Engineer: The target is a ChrR-like cupin domain-containing protein from Rathayibacter: MLNQSEHSVPVLFRTLANGGFGESALTFEPLTSDGRSGVEIHRLYTAAETGGSAAAVVRYLPGATAKTHRHTGHELIYVVSGELETEAGRHPAGSLLSLSPDSVHTPRSPLGCLALVVWEKAVQPL

The starting binder is a nanobody, numbered sequentially along its chain: DVQLQESGGGLVQAGGSLRLSCAASGSISKNFVMGWWRQAPGKEREFVARISSGGTTFLADSVKGRFTISIDSAENTLALQMNRLKPEDTAVYYCFAFGLVLYWGQGTQVTVSS

Backbone model:
Amino acid sequence: MLNQSEHSVPVLFRTLANGGFGESALTFEPLTSDGRSGVEIHRLYTAAETGGSAAAVVRYLPGATAKTHRHTGHELIYVVSGELETEAGRHPAGSLLSLSPDSVHTPRSPLGCLALVVWEKAVQPL
Amino acid sequence: DVQLQESGGGLVQAGGSLRLSCAASGSISKNFVMGWWRQAPGKEREFVARISSGGTTFLADSVKGRFTISIDSAENTLALQMNRLKPEDTAVYYCFAFGLVLYWGQGTQVTVSS
Repeated sequence: MLNQSEHSVPVLFRTLANGGFGESALTFEPLTSDGRSGVEIHRLYTAAETGGSAAAVVRYLPGATAKTHRHTGHELIYVVSGELETEAGRHPAGSLLSLSPDSVHTPRSPLGCLALVVWEKAVQPL
Repeated sequence: DVQLQESGGGLVQAGGSLRLSCAASGSISKNFVMGWWRQAPGKEREFVARISSGGTTFLADSVKGRFTISIDSAENTLALQMNRLKPEDTAVYYCFAFGLVLYWGQGTQVTVSS
């Protein structure tokens, strides 16, 4: 039997019945690199912790840009809010993208978006 | 929920200035980014400027050197100072606030005449 005060499920944010969001435990930091402007990240787990895989909540601020890059593993992108643009079109909230290994893409979000991103293999510097 | 109300729009001659304000009410946290976008007739919405709660700003190339964005985080009030206005700046200007979800107001019209 679980004691409610001694056990908690880490909750980062909740969707409310009306479709909005409750309080959030997310804290964003800039994801700085050449070719990025206005991309922010809240890391969930990292390649250092797992030996390869990573996941994060990524916030593309309105007007944000990101570099074209190649993934060595599978990547999942779930659009939580707003709209993500790719070469395949515009992907509003509720969209799930599944990117194959070695795919190349240049994500943009002129209107802004919040996305859950899961990498099978996190990108490493050469 | 966050509610946003823009003010300060109007008609101005080219070369003139306007100051837009955006009052925010509701739950605004330190993780919110605020800013402005605009939409001219027949065009898609265009990013103008954003500012983080820590004061870091970013402006679109088309307005750099002419527009300044600021925020009073204690009052949840956002401002856009627009100088050296051009007819191309004519648009409805929308304030936005972005936490987990983007919120935006009803917009305020800016018209720049020659």

Analyst: The structures and binding effects here are all model predictions, so experiments might show something different.

Engineer: What happens with methionine in place of the binder's Arg50, proline in place of Phe96 and lysine in place of Leu100?

Analyst: Predicted binding is far weaker, with no reliable pose. Originally, Arg50 in CDR2 hydrogen-bonds to the target's Pro62 backbone. In CDR3, Phe96 rests against that proline, and Leu100 sits among target Phe13, Phe21 and Leu114. Losing the bond, distorting the backbone or burying a charge could each be responsible.

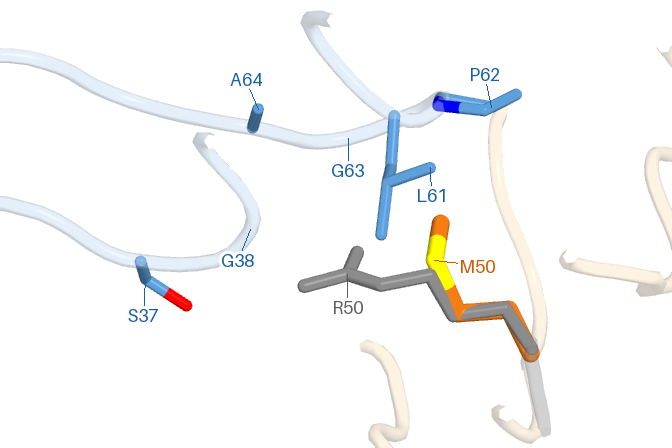
Methionine in place of Arg50, overlaid on the earlier pose near target Leu61 and Pro62, with old side chains gray, new ones orange and target residues blue. These views use one predicted model apiece and draw its polar contacts as dashes; the text goes by what most predictions agree on, which may be fewer bonds.

Engineer: And serine in place of Asn31, with arginine in place of Val101?

Analyst: This variant is predicted to bind better and becomes the running best. In CDR1, Ser31 drops asparagine's hydrogen bond to target Leu26 but keeps the backbone bond to target Arg59. Arg101 lies against target Phe21, as valine did, and binder Leu102 now reaches target Pro62. Neither mutation can be credited alone.

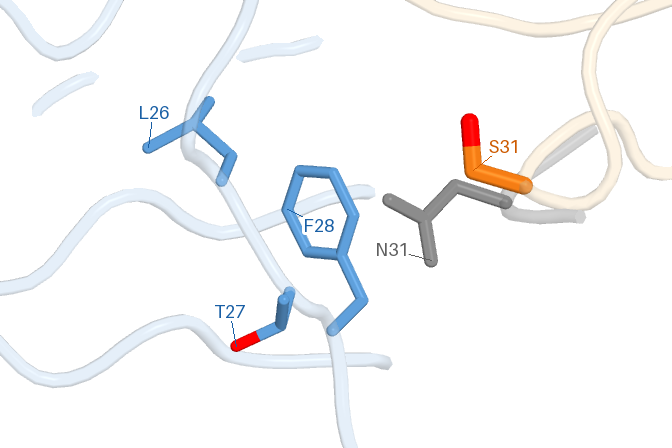
Serine in place of Asn31, beside target Leu26, Thr27 and Phe28.

Engineer: What about leucine in place of Phe58, arginine in place of Phe96 and leucine in place of Phe98?

Analyst: The modelled interface deteriorates sharply, and no pose is dependable. Phe58 only grazed the target, but Phe96 and Phe98 both covered its Pro62, with Phe98 also against its Arg59, Leu61, Gly112 and Cys113. A charge and a smaller side chain probably suit that largely nonpolar surface poorly.

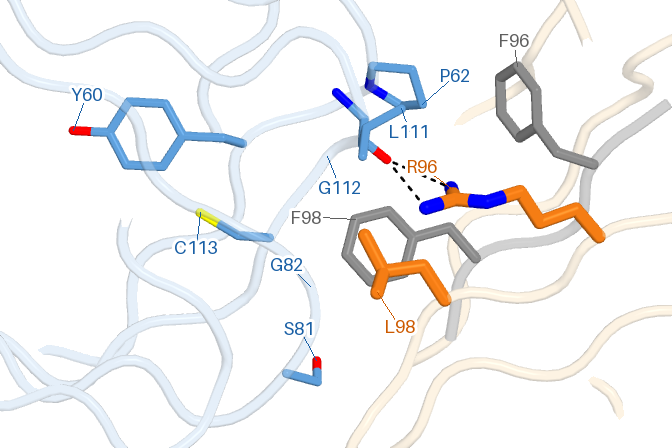
Leucine in place of Phe98 and arginine in place of Phe96, near target Pro62, Leu111 and Cys113.

Engineer: Serine in place of Lys30 and isoleucine in place of Tyr103?

Analyst: Predicted binding is about the same, so neither is kept. Position 30 makes no lasting contact either way. Unlike the tyrosine, Ile103 meets target Phe21, but binder Leu100 lets go of that ring, so the packing may simply be redistributed.

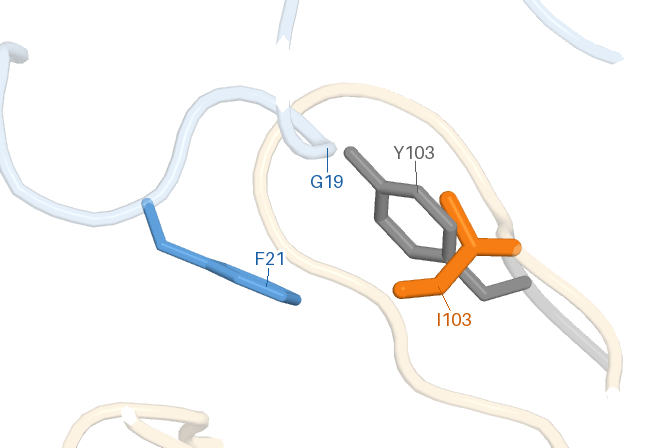
Isoleucine in place of Tyr103, near target Gly19 and Phe21.

Engineer: How does asparagine in place of Ser29 fare with phenylalanine in place of Gly99?

Analyst: Expected affinity is essentially unchanged, and the running best stays. Position 29 remains out of contact. Phe99 keeps glycine's backbone bond to target Arg59 and adds packing on target Ser24 and Phe28. Binder Leu100 loses Ser24, perhaps offsetting the gain.

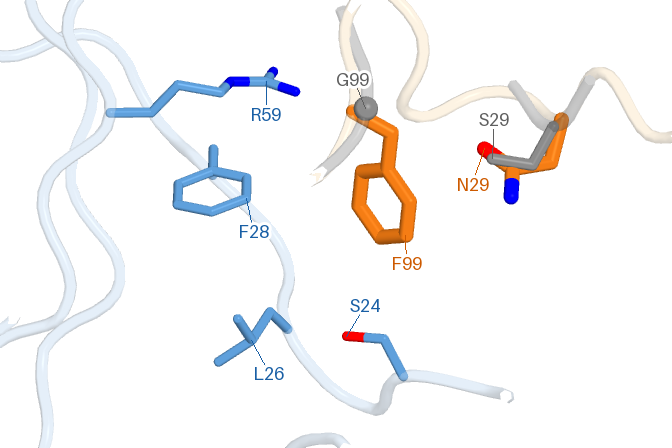
Phenylalanine in place of Gly99 and asparagine in place of Ser29, with target Ser24, Phe28 and Arg59.

Engineer: Suppose we have leucine in place of Phe58 and serine in place of Gly99.

Analyst: That is predicted to bind worse. Leu58 loses a faint touch on target Ser37, and Ser99 keeps the backbone bond without adding packing. Binder Phe98 loses its own bond to target Arg59, and Leu102 leaves target Pro62, suggesting a less well seated CDR3.

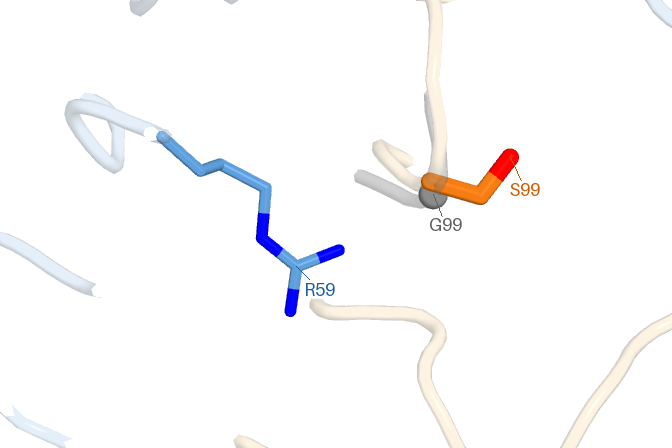
Serine in place of Gly99, beside target Arg59.

Engineer: Alanine in place of Gly99 and serine in place of Arg101?

Analyst: The pair is expected to reduce affinity. Ala99 still bonds to target Arg59, and Ser101 still touches target Phe21. Binder Leu102 again leaves target Pro62, but the contacts don't reveal which mutation matters.

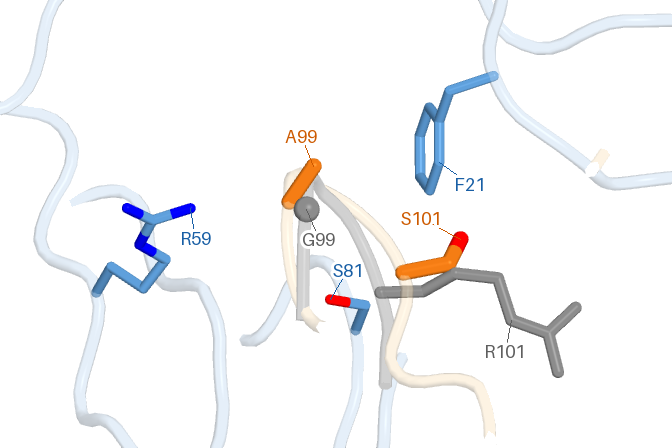
Serine in place of Arg101 and alanine in place of Gly99, near target Phe21, Arg59 and Ser81.

Engineer: What about proline in place of Thr57, with phenylalanine in place of Gly99?

Analyst: Predicted binding holds level, so neither carries forward. Position 57 stays clear of the target. Phe99 again reaches target Ser24 and Phe28 while Leu100 gives up Ser24, apparently the same even trade.

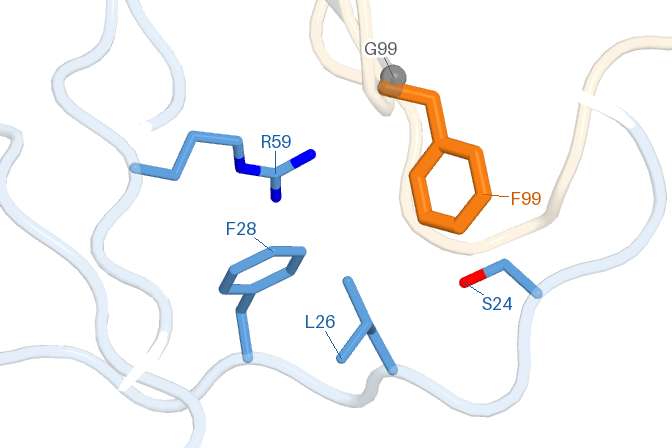
Phenylalanine in place of Gly99, near target Ser24, Leu26, Phe28 and Arg59.

Engineer: And proline in place of Arg50, with tyrosine in place of Phe58?

Analyst: This variant is predicted to bind much worse. Pro50 still touches target Leu61 but cannot donate arginine's hydrogen bond. Tyr58 now bonds to the target's backbone at Pro62 and Ala64, yet binder Phe98 loses target Leu61 and Pro62. The new contacts seem to come at the expense of more valuable ones.

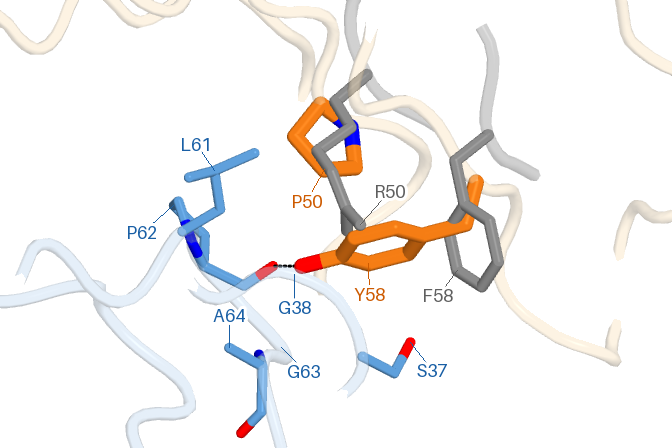
Tyrosine in place of Phe58 and proline in place of Arg50, near target Gly38 and Leu61 through Ala64.

Engineer: Tyrosine in place of Phe98, leucine in place of Arg101 and isoleucine in place of Leu102?

Analyst: Predicted binding is weaker. Tyr98 keeps the ring's packing and bonds to the backbone of target Cys113 and Leu114, but loses the bond to target Arg59. Leu101 stays against target Phe21, while Ile102 only brushes target Pro62. The new bonds may not repay those losses and the cost of burying a hydroxyl.

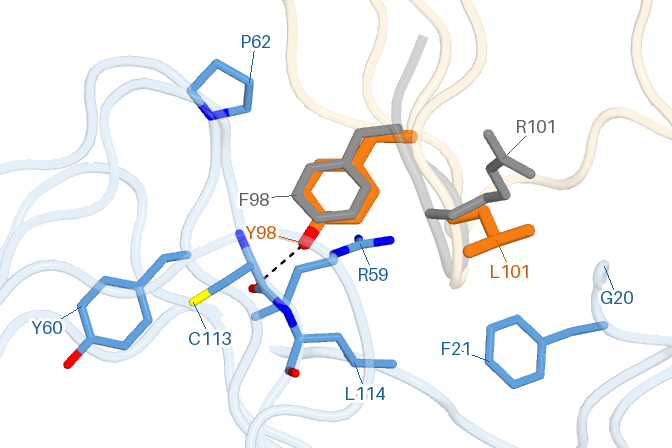
Tyrosine in place of Phe98 and leucine in place of Arg101, near target Phe21, Arg59, Cys113 and Leu114.

Engineer: What of aspartate in place of Ser52 and proline in place of Thr57?

Analyst: The modelled interface improves, making this the running best. Where serine had no stable contact, Asp52 meets target Pro30, though it also lies near the like-charged target Glu40. Pro57 stays out of contact. Binder Ser53 gains hydrogen bonds to Glu40, so a reshaped CDR2 may outweigh the repulsion.

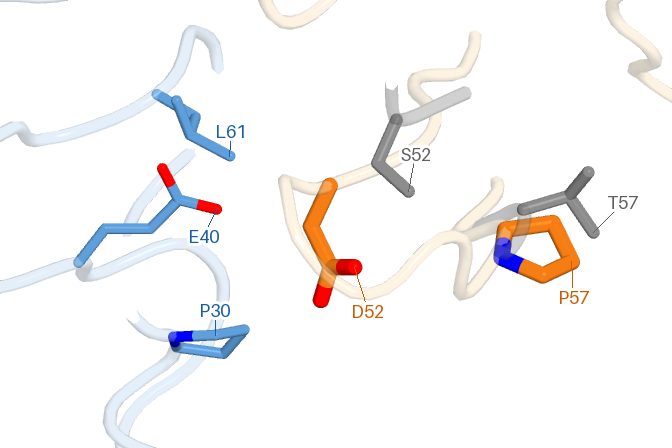
Aspartate in place of Ser52 and proline in place of Thr57, with target Pro30, Glu40 and Leu61.

Engineer: Now threonine in place of Phe32, phenylalanine in place of Gly99 and isoleucine in place of Tyr103?

Analyst: Together they are expected to enhance affinity, and all join the running best. Each new side chain packs against target Phe21, as do binder Val2 and Ala97, while Leu100 and Arg101 release it. Ser31 gains a bond to target Phe28's backbone. Phe99 and Ile103 appeared separately in neutral variants, so the benefit may come from enclosing Phe21 jointly, though Thr32 and the altered CDR2 are also new company for them.

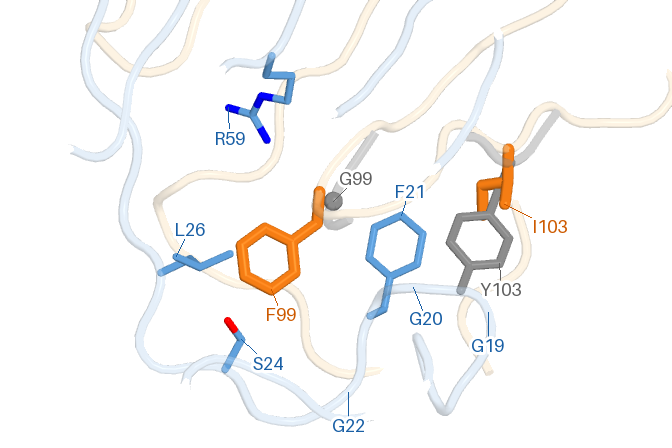
Phenylalanine in place of Gly99 and isoleucine in place of Tyr103, around target Phe21, Ser24 and Arg59.

Engineer: Arginine in place of Ser31, glycine in place of Asp52 and arginine in place of Phe98?

Analyst: Predicted binding is much weaker, without a trustworthy pose. Ser31 and Phe98 both bonded to target Arg59, so the new arginines could bring bulk and positive charge beside another positive charge. Gly52 removes the charge near target Glu40, but its effect cannot be separated.

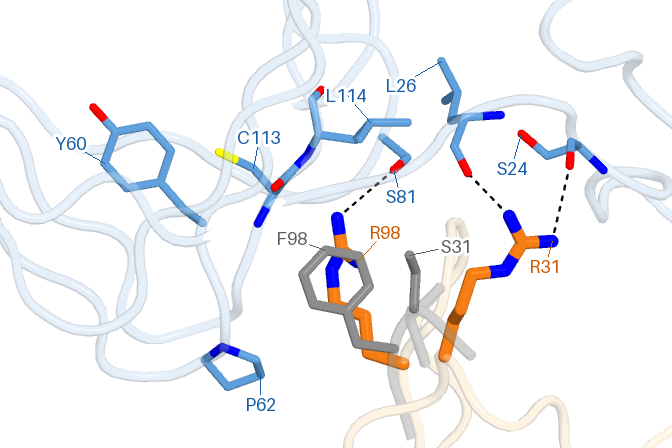
Arginine in place of both Phe98 and Ser31, near target Leu26, Tyr60, Pro62 and Cys113.

Engineer: How about asparagine in place of Ser29 and serine in place of Lys30?

Analyst: The variant is predicted to bind worse, although each mutation appeared in a neutral one before. Neither original residue held the target, and Asn29 merely skims its Phe21 and Gly22. Binder Ser53 loses a bond to target Phe28's backbone, but the contacts explain little.

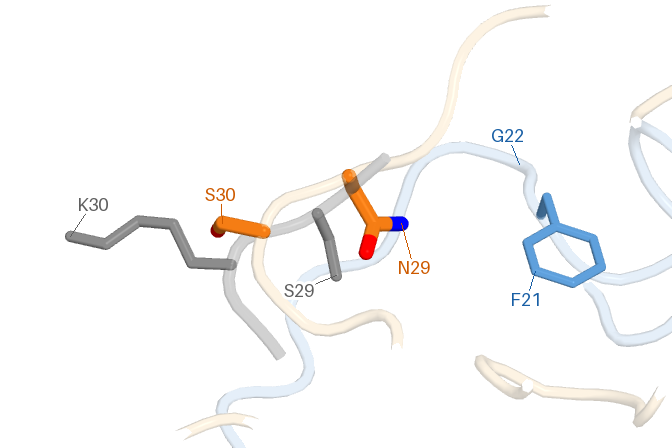
Asparagine in place of Ser29 and serine in place of Lys30, near target Phe21 and Gly22.

Engineer: Threonine in place of Ser31 and lysine in place of Arg50?

Analyst: Expected affinity hardly moves, so the running best stands. Thr31 preserves serine's bonds and adds packing on target Thr27 and Phe28. Lys50 loses bonds to target Ser37 and Gly63 but retains Leu61 and the Pro62 backbone bond. A long, positive donor seems sufficient there.

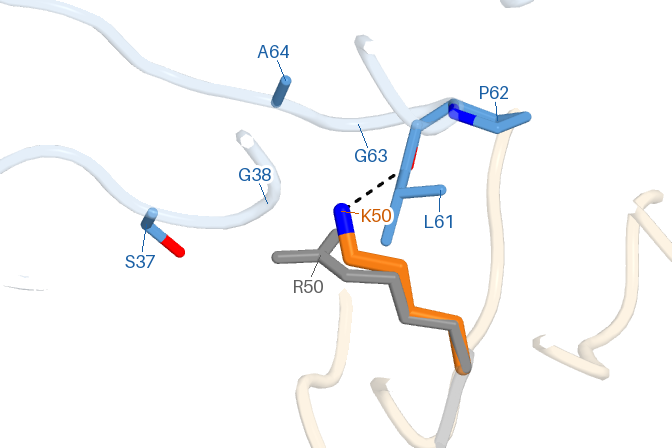
Lysine in place of Arg50, near target Ser37, Leu61, Pro62 and Gly63.

Engineer: And tyrosine in place of Asp52, with arginine in place of Ser53?

Analyst: The modelled interface deteriorates. Tyr52 replaces the charge repulsion with a hydrogen bond to target Glu40. However, Arg53 forms no lasting salt bridge and forfeits serine's bonds to target Glu40 and Phe28. Binder Ser31 and Phe99 also lose Phe28, suggesting that the extra bulk disturbs a close fit.

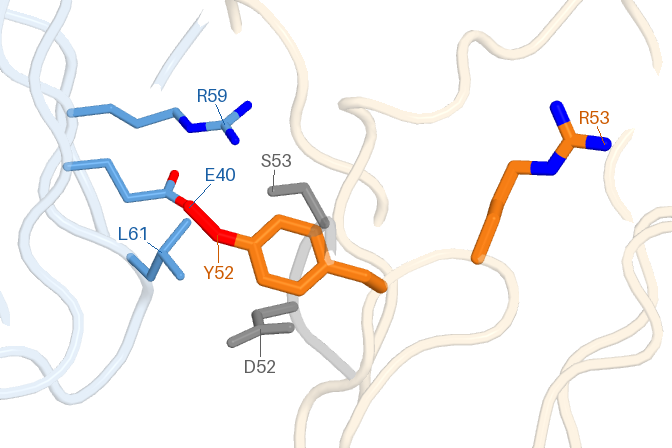
Tyrosine in place of Asp52 and arginine in place of Ser53, with the old binder overlaid on the new pose near target Glu40, Arg59 and Leu61.

Engineer: Leucine in place of Phe98, valine in place of Phe99 and phenylalanine in place of Arg101?

Analyst: These are expected to reduce affinity greatly. The backbone bonds to target Arg59 survive, but Leu98 loses target Gly112 and Cys113, and Val99 loses target Phe21, Ser24 and Phe28. Phe101 trades target Gly19 and Ser81 for Phe21. The smaller side chains at 98 and 99 probably leave too much surface uncovered.

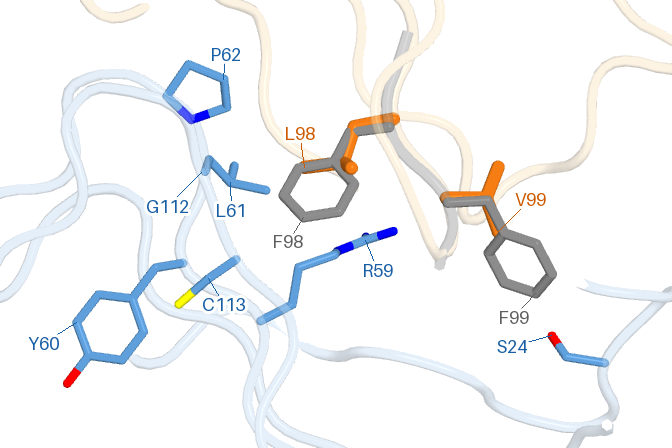
Leucine in place of Phe98 and valine in place of Phe99, near target Ser24, Arg59, Gly112 and Cys113.

Engineer: Which design is best overall?

Analyst: The one carrying Ser31, Thr32, Asp52, Pro57, Phe99, Arg101 and Ile103. It has a confidently modelled interface and is predicted to bind far better than the start: DVQLQESGGGLVQAGGSLRLSCAASGSISKSTVMGWWRQAPGKEREFVARIDSGGTPFLADSVKGRFTISIDSAENTLALQMNRLKPEDTAVYYCFAFFLRLIWGQGTQVTVSS

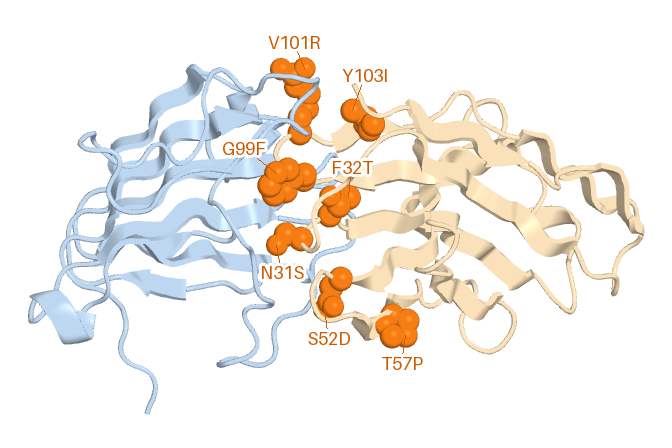
The final complex, with the target pale blue, the binder pale orange and side chains that differ from the start as orange spheres.

Engineer: What does this target want from a binder?

Analyst: The predictions favor a largely nonpolar CDR3, held by backbone bonds from binder positions 31, 98 and 99 to target Arg59. They favor Phe96 against target Pro62, Phe98 over target Leu61, Gly112 and Cys113, and Leu100 against target Phe13 and Leu114. Target Phe21 is best enclosed by Thr32, Phe99 and Ile103 together, with arginine retained at binder position 101.

The polar contacts favor serine or threonine at 31, arginine or lysine at 50 for the target's Pro62 backbone, and serine at 53 for target Glu40.

The predictions argue against charges at binder positions 96, 98 and 100, smaller side chains at 98, losing the donor at 50, and added bulk at 52 and 53. Those mutations came in groups, so individual blame remains an inference.